A binder for this site on the Mycoplasmatota transcription anti-termination factor NusB faces a mixed chemical surface. Nonpolar side chains lie among acidic and basic ones, beside a loop with exposed backbone, so the binder must cover the former without stranding polar groups away from water.

The target sequence is: MSETTKNKNQQKSMRQSRIEIIQILYKFIVLEHEIDPAIAFEEFDFLNRSQLEKLDKIANNYEFIKKLIKINLSADWSFERLNPIIKAILINATYELFVLDKAIVINEALEIGKMFFDIEDFQTKKNLKFINACLQSVFNALVILEKRNRKLENPNEDK

The starting design is a three-helix minibinder of 79 residues: SLKHLSAEQWKQLVDQLRSMAIKAVRQGSIAKMKAVLKESEIVLDGMEESPQASDKDITKLGNLIDSVEYFIAKAEAAQ

A model of the two together, with the target as the first chain:
């Protein structure tokens, strides 16, 4: 009985892969360390190439991702004061909004939030509502930015 | 051939290959990363033929191989 281990490992579910990425981001956030795929590789023995590539892309876009989240927080919230697990969920999901359908990204962020938040904690409903509202606002901002990019690339065809 | 190893011996060999990979990545040595990759592939073949090798350790080594390939590609792109 033999299957190539690459095929088994490449079939890790997208949900499991997200959970693992969020755990890694949480650690970098808590330790106040820049996201570094080599350090993640040292610390976590489950990483595959796709996850290392994703961590690298999040790291390379990290300041832009943070700006998107910060601009789209409601007045009652501060990015710096966010619970680190909420930060990790938002950073992963904001990156995913660059490349995946909004409905998939927001659903996954909320389902994963439910896994990390204590269901009996009265704050859980508030945290999930916040994540949903923040990611909707981030998506709307990305749509606006995409429209501006198209205008700059194709400024005025009439002339 | 390594097929005679116990489950614990397979586990320790995977842990040693991982330690070697970590060192090769820290050093940025493409040559050492490729050497670890080649040895890891040989060990994986032996594990897949062994009834003693656990699925957990096979998966761990498969993930290690996949990760080392990422670091080789990244280092080669930077040259």
């Amino acid at each position: 009985m033999s299957e190539t281990t690459k095929n088994k490992n490449q079939q890790k579910s997208m949900r499991q892969s997200r959970i693992e990425i969020i755990q890694i981001l949480y650690k970098f956030i808590v330790l106040e360390h820049e996201i570094d795929p080599a350090i993640a590789f040292e610390e976590f023995d489950f990483l595959n190439r796709s996850q290392l590539e994703k961590l690298d892309k999040i790291a390379n876009n990290y300041e832009f991702i943070k700006k998107l989240i910060k601009i789209n927080l409601s007045a009652d919230w501060s990015f710096e004061r966010l619970n680190p697990i909420i930060k990790a969920i938002l950073i992963n999901a904001t990156y995913e909004l660059f490349v995946l359908d909004k409905a998939i990204v927001i659903n996954e962020a909320l389902e994963i939030g439910k896994m990390f938040f204590d269901i009996e904690d009265f704050q859980t409903k508030k945290n999930l509502k916040f994540i949903n509202a923040c990611l909707q606002s981030v998506f709307n901002a990305l749509v606006i930015l995409e429209k501006r990019n198209r205008k700059l690339e194709n400024p005025n065809e009439d002339k | 051939s390594l097929k005679h190893l116990s489950a614990e011996q397979w586990k320790q060999l995977v842990d040693q290959l991982r330690s070697m990979a970590i060192k090769a990545v820290r050093q940025g040595s493409i040559a050492k990363m490729k050497a670890v990759l080649k040895e890891s592939e040989i060990v994986l073949d032996g594990m897949e033929e062994s009834p003693q090798a656990s699925d957990k350790d096979i998966t761990k080594l498969g993930n290690l191989i996949d990760s080392v390939e990422y670091f080789i590609a990244k280092a080669e792109a930077a040259q």

All structures and changes in binding described here are computed predictions, with no laboratory measurement behind them. Mutations are always in the binder, and each mutant is built on and compared with the current lead, initially the starting design.

The first mutant, Y70F, removes the hydroxyl from a helix 3 tyrosine that rests against target R49, L52 and E53. Predicted affinity is essentially unchanged, and the mutation is not kept. The phenylalanine retains those neighbours and adds target D56, suggesting that the hydroxyl is dispensable.

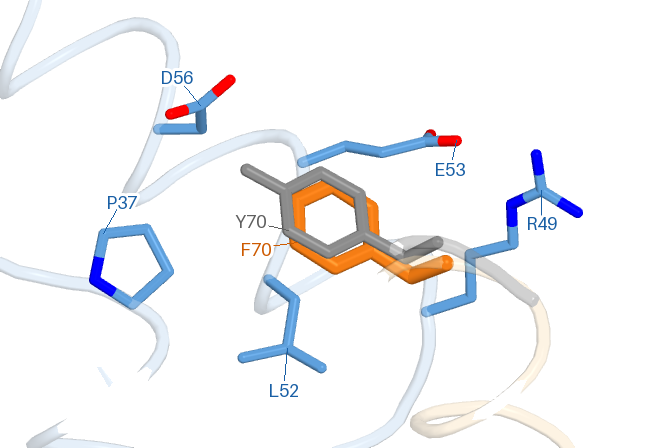
Y70F beside target R49, L52, E53 and D56, with the old side chain gray, the new one orange and target residues blue. The close-ups each come from a single predicted structure, whose polar contacts are dashed; a bond that most other predictions lack is treated as absent in the text.

S67W replaces a helix 3 serine that touches target F41 and hydrogen-bonds to the backbone of target L47. The mutant is predicted to bind far worse. No reliable bound arrangement emerges, perhaps because an indole cannot fit so close to the target backbone.

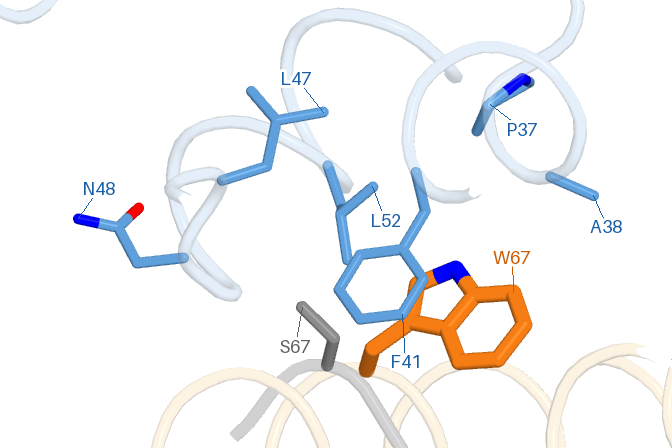
S67W with target F41, L47, N48 and L52.

In D55Q+T59E+V68Y, all on helix 3, the original D55 and T59 graze target K8 and N9 respectively, while V68 has no lasting partner. Predicted affinity decreases sharply. Q55 and E59 hold no contact, Y68 brushes target F41, and binder V25 loses that ring. The tyrosine may crowd its neighbours, although its effect is not isolated.

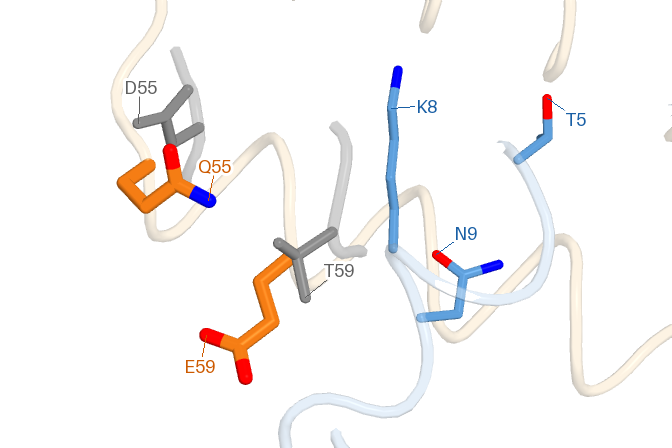
D55Q+T59E near target T5, K8 and N9.

I22K+L44S+K74Y alters each helix: I22 lies against target F41 and E42, L44 against target T5, and K74 pairs with target D56. The mutant comes out level in the prediction and is set aside. K22 retains only E42, S44 disengages, and Y74 merely skims D56, so the lost contacts appear individually modest or mutually offset.

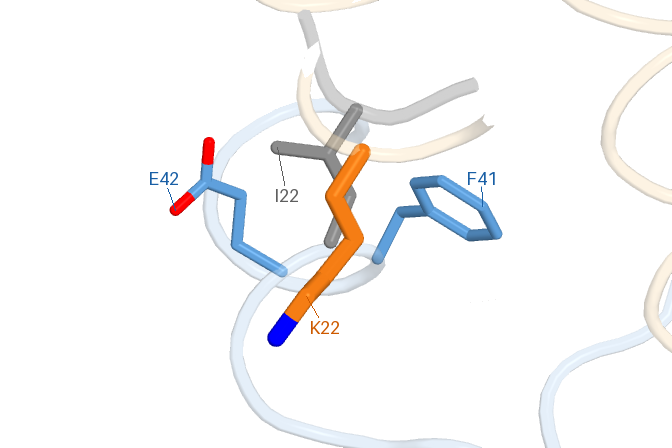
I22K beside target F41 and E42.

V25Y+I58Y+E69D changes a helix 1 valine lying on target F41 and two helix 3 residues, I58 grazing target T5 and E69 pairing with target K6. The combination is predicted to weaken binding greatly. Y25 meets target A38, Y58 brushes target Q10, and D69 pairs with target R49. Binder A21 also loses F41, so poorer coverage of that target ring may contribute.

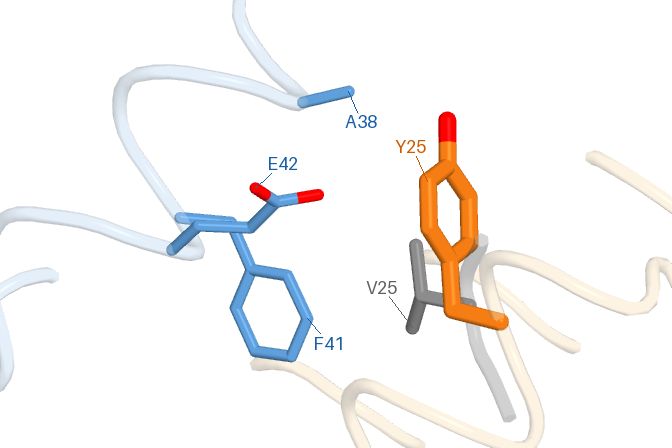
V25Y with target A38, F41 and E42.

L64M+F71I exchanges two hydrophobic residues of helix 3. Both touch target F41, and F71 also reaches target P37, A38 and L52. This mutant comes out far behind in the prediction. M64 keeps F41, but I71 spans only F41 and L52, and binder N63 loses its hold on target F46. The smaller isoleucine probably underfills the patch, though the methionine may share responsibility.

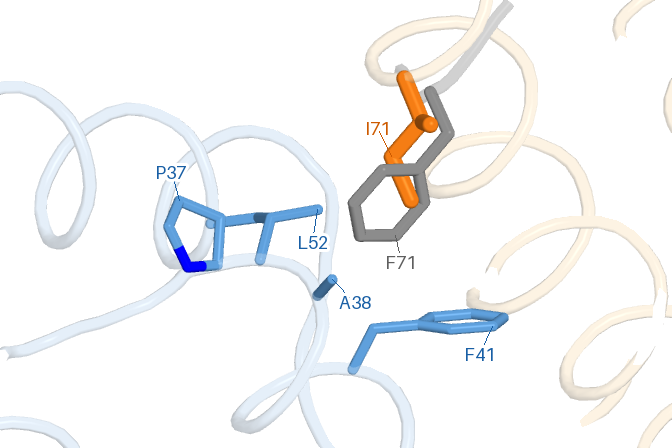
F71I against target P37, A38, F41 and L52.

N63D+D66G acts where helix 3 meets the target loop. N63 touches target F46 and hydrogen-bonds to its backbone, while D66 lies against target N48 and R49 and bonds to the latter's backbone. The pair is predicted to boost binding and becomes the current lead. D63 now rests on N48, and G66 scarcely reaches R49. These sparser contacts do not explain the gain.

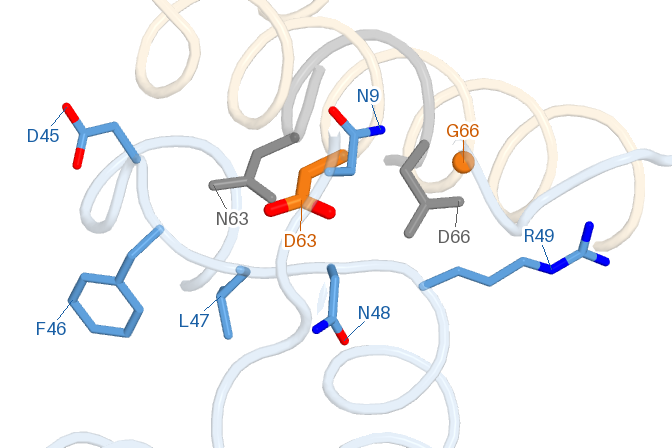
N63D+D66G alongside target F46, L47, N48 and R49.

T59S+S67N+V68I revisits helix 3, where T59 skims target N9 and Q10, S67 engages target F41 and the L47 backbone, and V68 lacks a partner. Predicted affinity holds steady, so the current lead stands. S59 and I68 make little or no contact, whereas N67 keeps the serine's partners and adds target N48, L52 and a hydrogen bond to the R49 backbone. Asparagine seems to fit, without evident benefit.

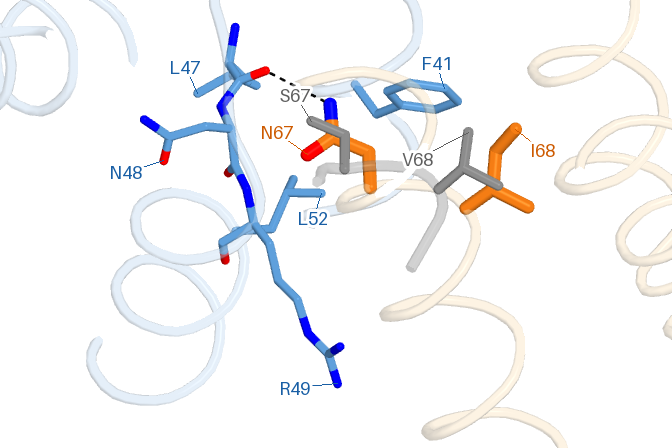
S67N+V68I near target F41, L47, N48, R49 and L52.

R18V+D55L+S67E replaces the same serine, the unengaged D55, and a helix 1 arginine that lies against target D45 and hydrogen-bonds to the backbone of target F41 and E42. It is predicted to diminish binding severely. V18 and L55 make no stable contact, and binder K60 loses its salt bridge to D45. E67 sits among target F41, L47, N48 and L52 without the backbone bond. Lost hydrogen bonds and a partly buried charge are both plausible causes.

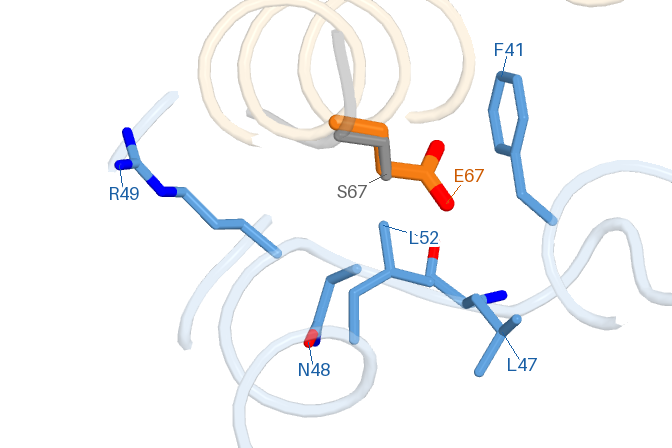
S67E among target F41, L47, N48 and L52.

T59N+L61G+Y70F stays within helix 3. T59 brushes target N9 and Q10, L61 has no persistent target contact, and Y70 now touches target P37, R49, L52 and E53. Predicted affinity increases, and all three mutations pass into the current lead. F70 adds target D56 and binder V25 gains target A38, while N59 and G61 are unengaged and binder S67 loses its backbone bond. Since Y70F alone was neutral earlier, the gain may depend on the other changes.

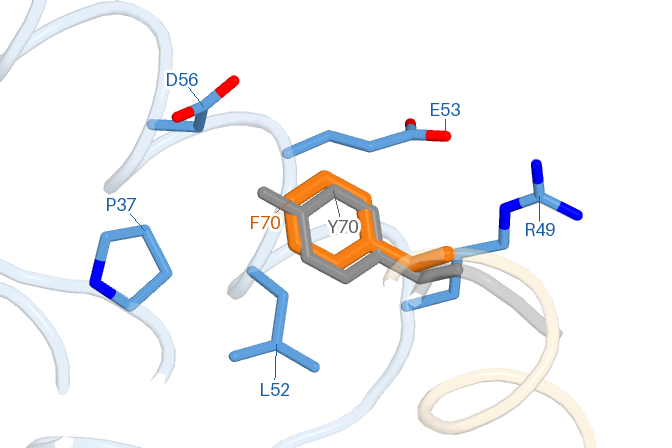
Y70F with target P37, R49, L52, E53 and D56.

I58L+F70A combines a swap at the unengaged I58 with removal of the ring spanning target P37, R49, L52, E53 and D56. The mutant is predicted to bind much worse. L58 finds no partner and A70 reaches only R49, making the loss of packing the likely cause.

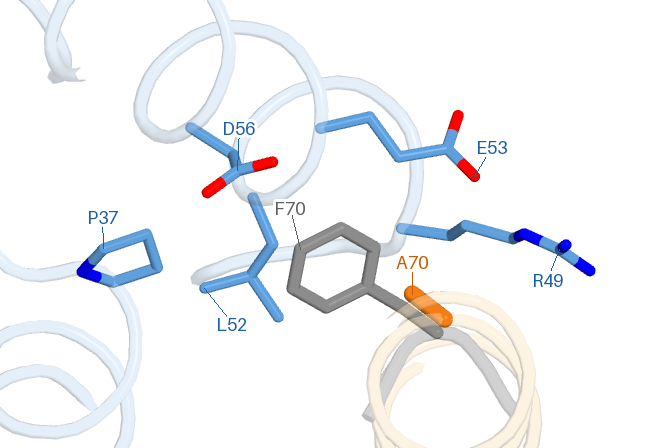
F70A facing target P37, R49, L52, E53 and D56.

In E48T+K60R+S67Q, the original E48 on helix 2 grazes target T4, K60 pairs with target D45, and S67 touches target F41. Predicted affinity decreases steeply. T48 is unengaged, R60 preserves the salt bridge, and Q67 adds target L52 and a bond to the L47 backbone. However, the binder shifts, losing contacts with target A38 and N48, possibly because glutamine is too long here.

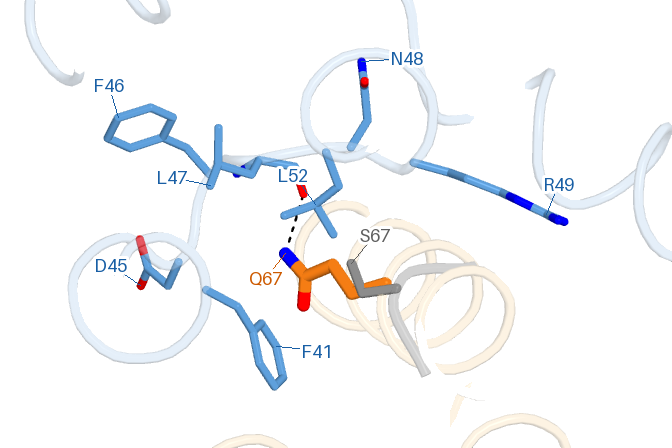
S67Q beside target F41, L47 and L52.

G66D+F70Y restores two starting residues, replacing the glycine near target R49 and the phenylalanine that extends from target P37 to D56. It comes out far behind in the prediction. D66 leans on R49, and Y70 hydrogen-bonds to D56 but leaves P37, while binder D63 loses target N48. Aspartates at binder positions 63 and 66, about a turn apart, may repel each other, although neither mutation is tested alone in this background.

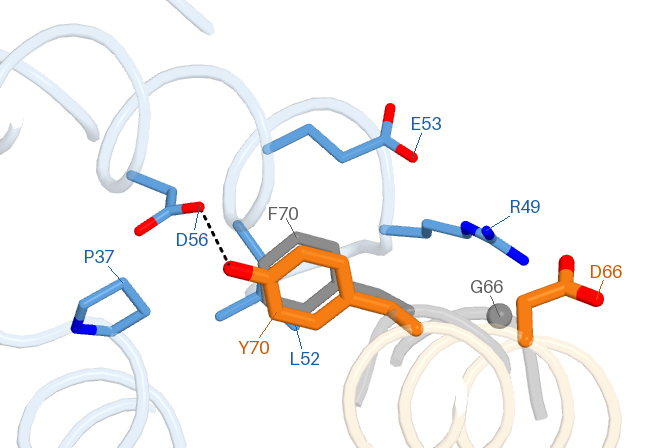
G66D+F70Y near target P37, R49, L52 and D56.

A53Y+F70M changes a loop alanine with no target partner and the same broadly engaged phenylalanine. The pair is predicted to weaken binding markedly. Y53 remains unengaged and M70 keeps every target neighbour except P37. A flexible chain may fill this surface less well than a flat ring, but an effect of the loop mutation cannot be excluded.

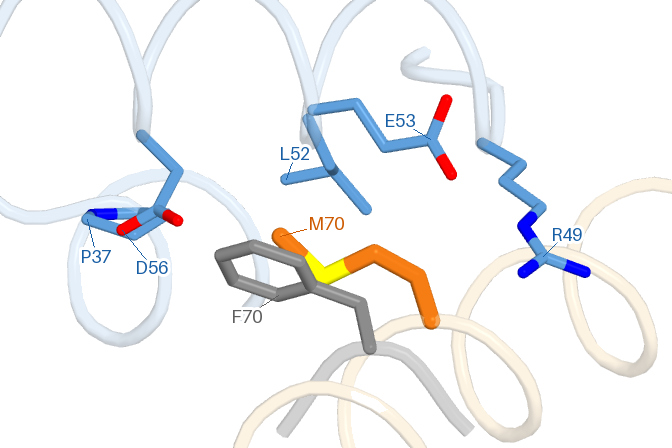
F70M against target P37, R49, L52, E53 and D56.

L17N replaces a helix 1 leucine that has no sustained contact with the target. It is predicted to strengthen binding and joins the current lead. The asparagine has no such contact either, so the interface offers no direct explanation. An influence on the adjacent binder R18 is conceivable.

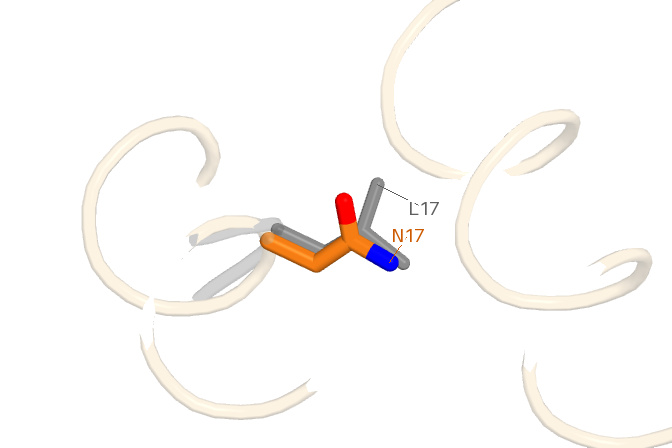
L17N, with no target residue near enough to be shown.

F71V shortens the helix 3 side chain that covers target P37, A38, F41 and L52. Predicted affinity decreases greatly, and the mutation is dropped. V71 retains only F41, and binder R18 trades its backbone bonds to target F41 and E42 for one to D45. This single mutation suggests that the ring both fills the hydrophobic patch and helps to seat helix 1.

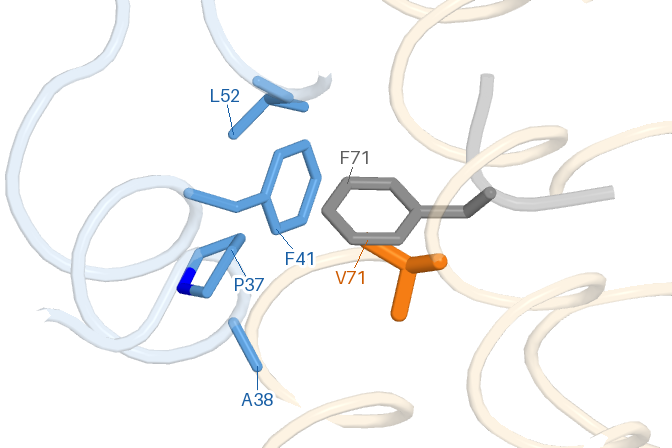
F71V with target P37, A38, F41 and L52.

The best design overall carries L17N+T59N+L61G+N63D+D66G+Y70F. It is predicted to bind far better than the starting design, through a confidently modelled interface.

Its sequence is: SLKHLSAEQWKQLVDQNRSMAIKAVRQGSIAKMKAVLKESEIVLDGMEESPQASDKDINKGGDLIGSVEFFIAKAEAAQ

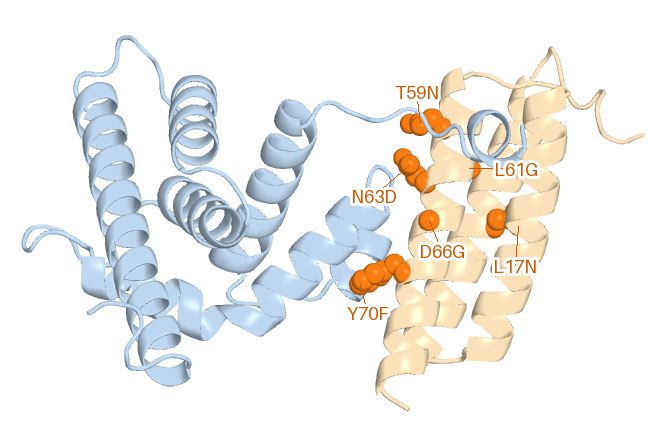
The final complex, with the target pale blue, the binder pale orange and side chains that differ from the start as orange spheres.

The predictions favor a binder that covers target P37, A38, F41 and L52 with adjacent aromatic rings. Phenylalanine at binder position 71 has the clearest support, and position 70 favors phenylalanine, with tyrosine equivalent in the starting background. Compact nonpolar residues at binder positions 21, 22, 25 and 64 complete the cover, though position 22 appears to tolerate lysine. Around this core, binder R18 bonds to the target backbone, and binder R26, K60, E69 and K74 pair with target E42, D45, R49 and D56 respectively, the last pairing seemingly replaceable.

Near the target loop, the predictions favor serine or asparagine at binder position 67, and aspartate at 63 together with glycine at 66. They disfavor tryptophan at 67 and valine at 71 and, on the weaker evidence of combined mutations, long side chains at 67, nonaromatic ones at 70, tyrosine at 25 or 68, and loss of R18. Added contacts alone do not ensure better predicted binding, which can also improve through a residue, such as binder N17, that makes no steady contact with the target.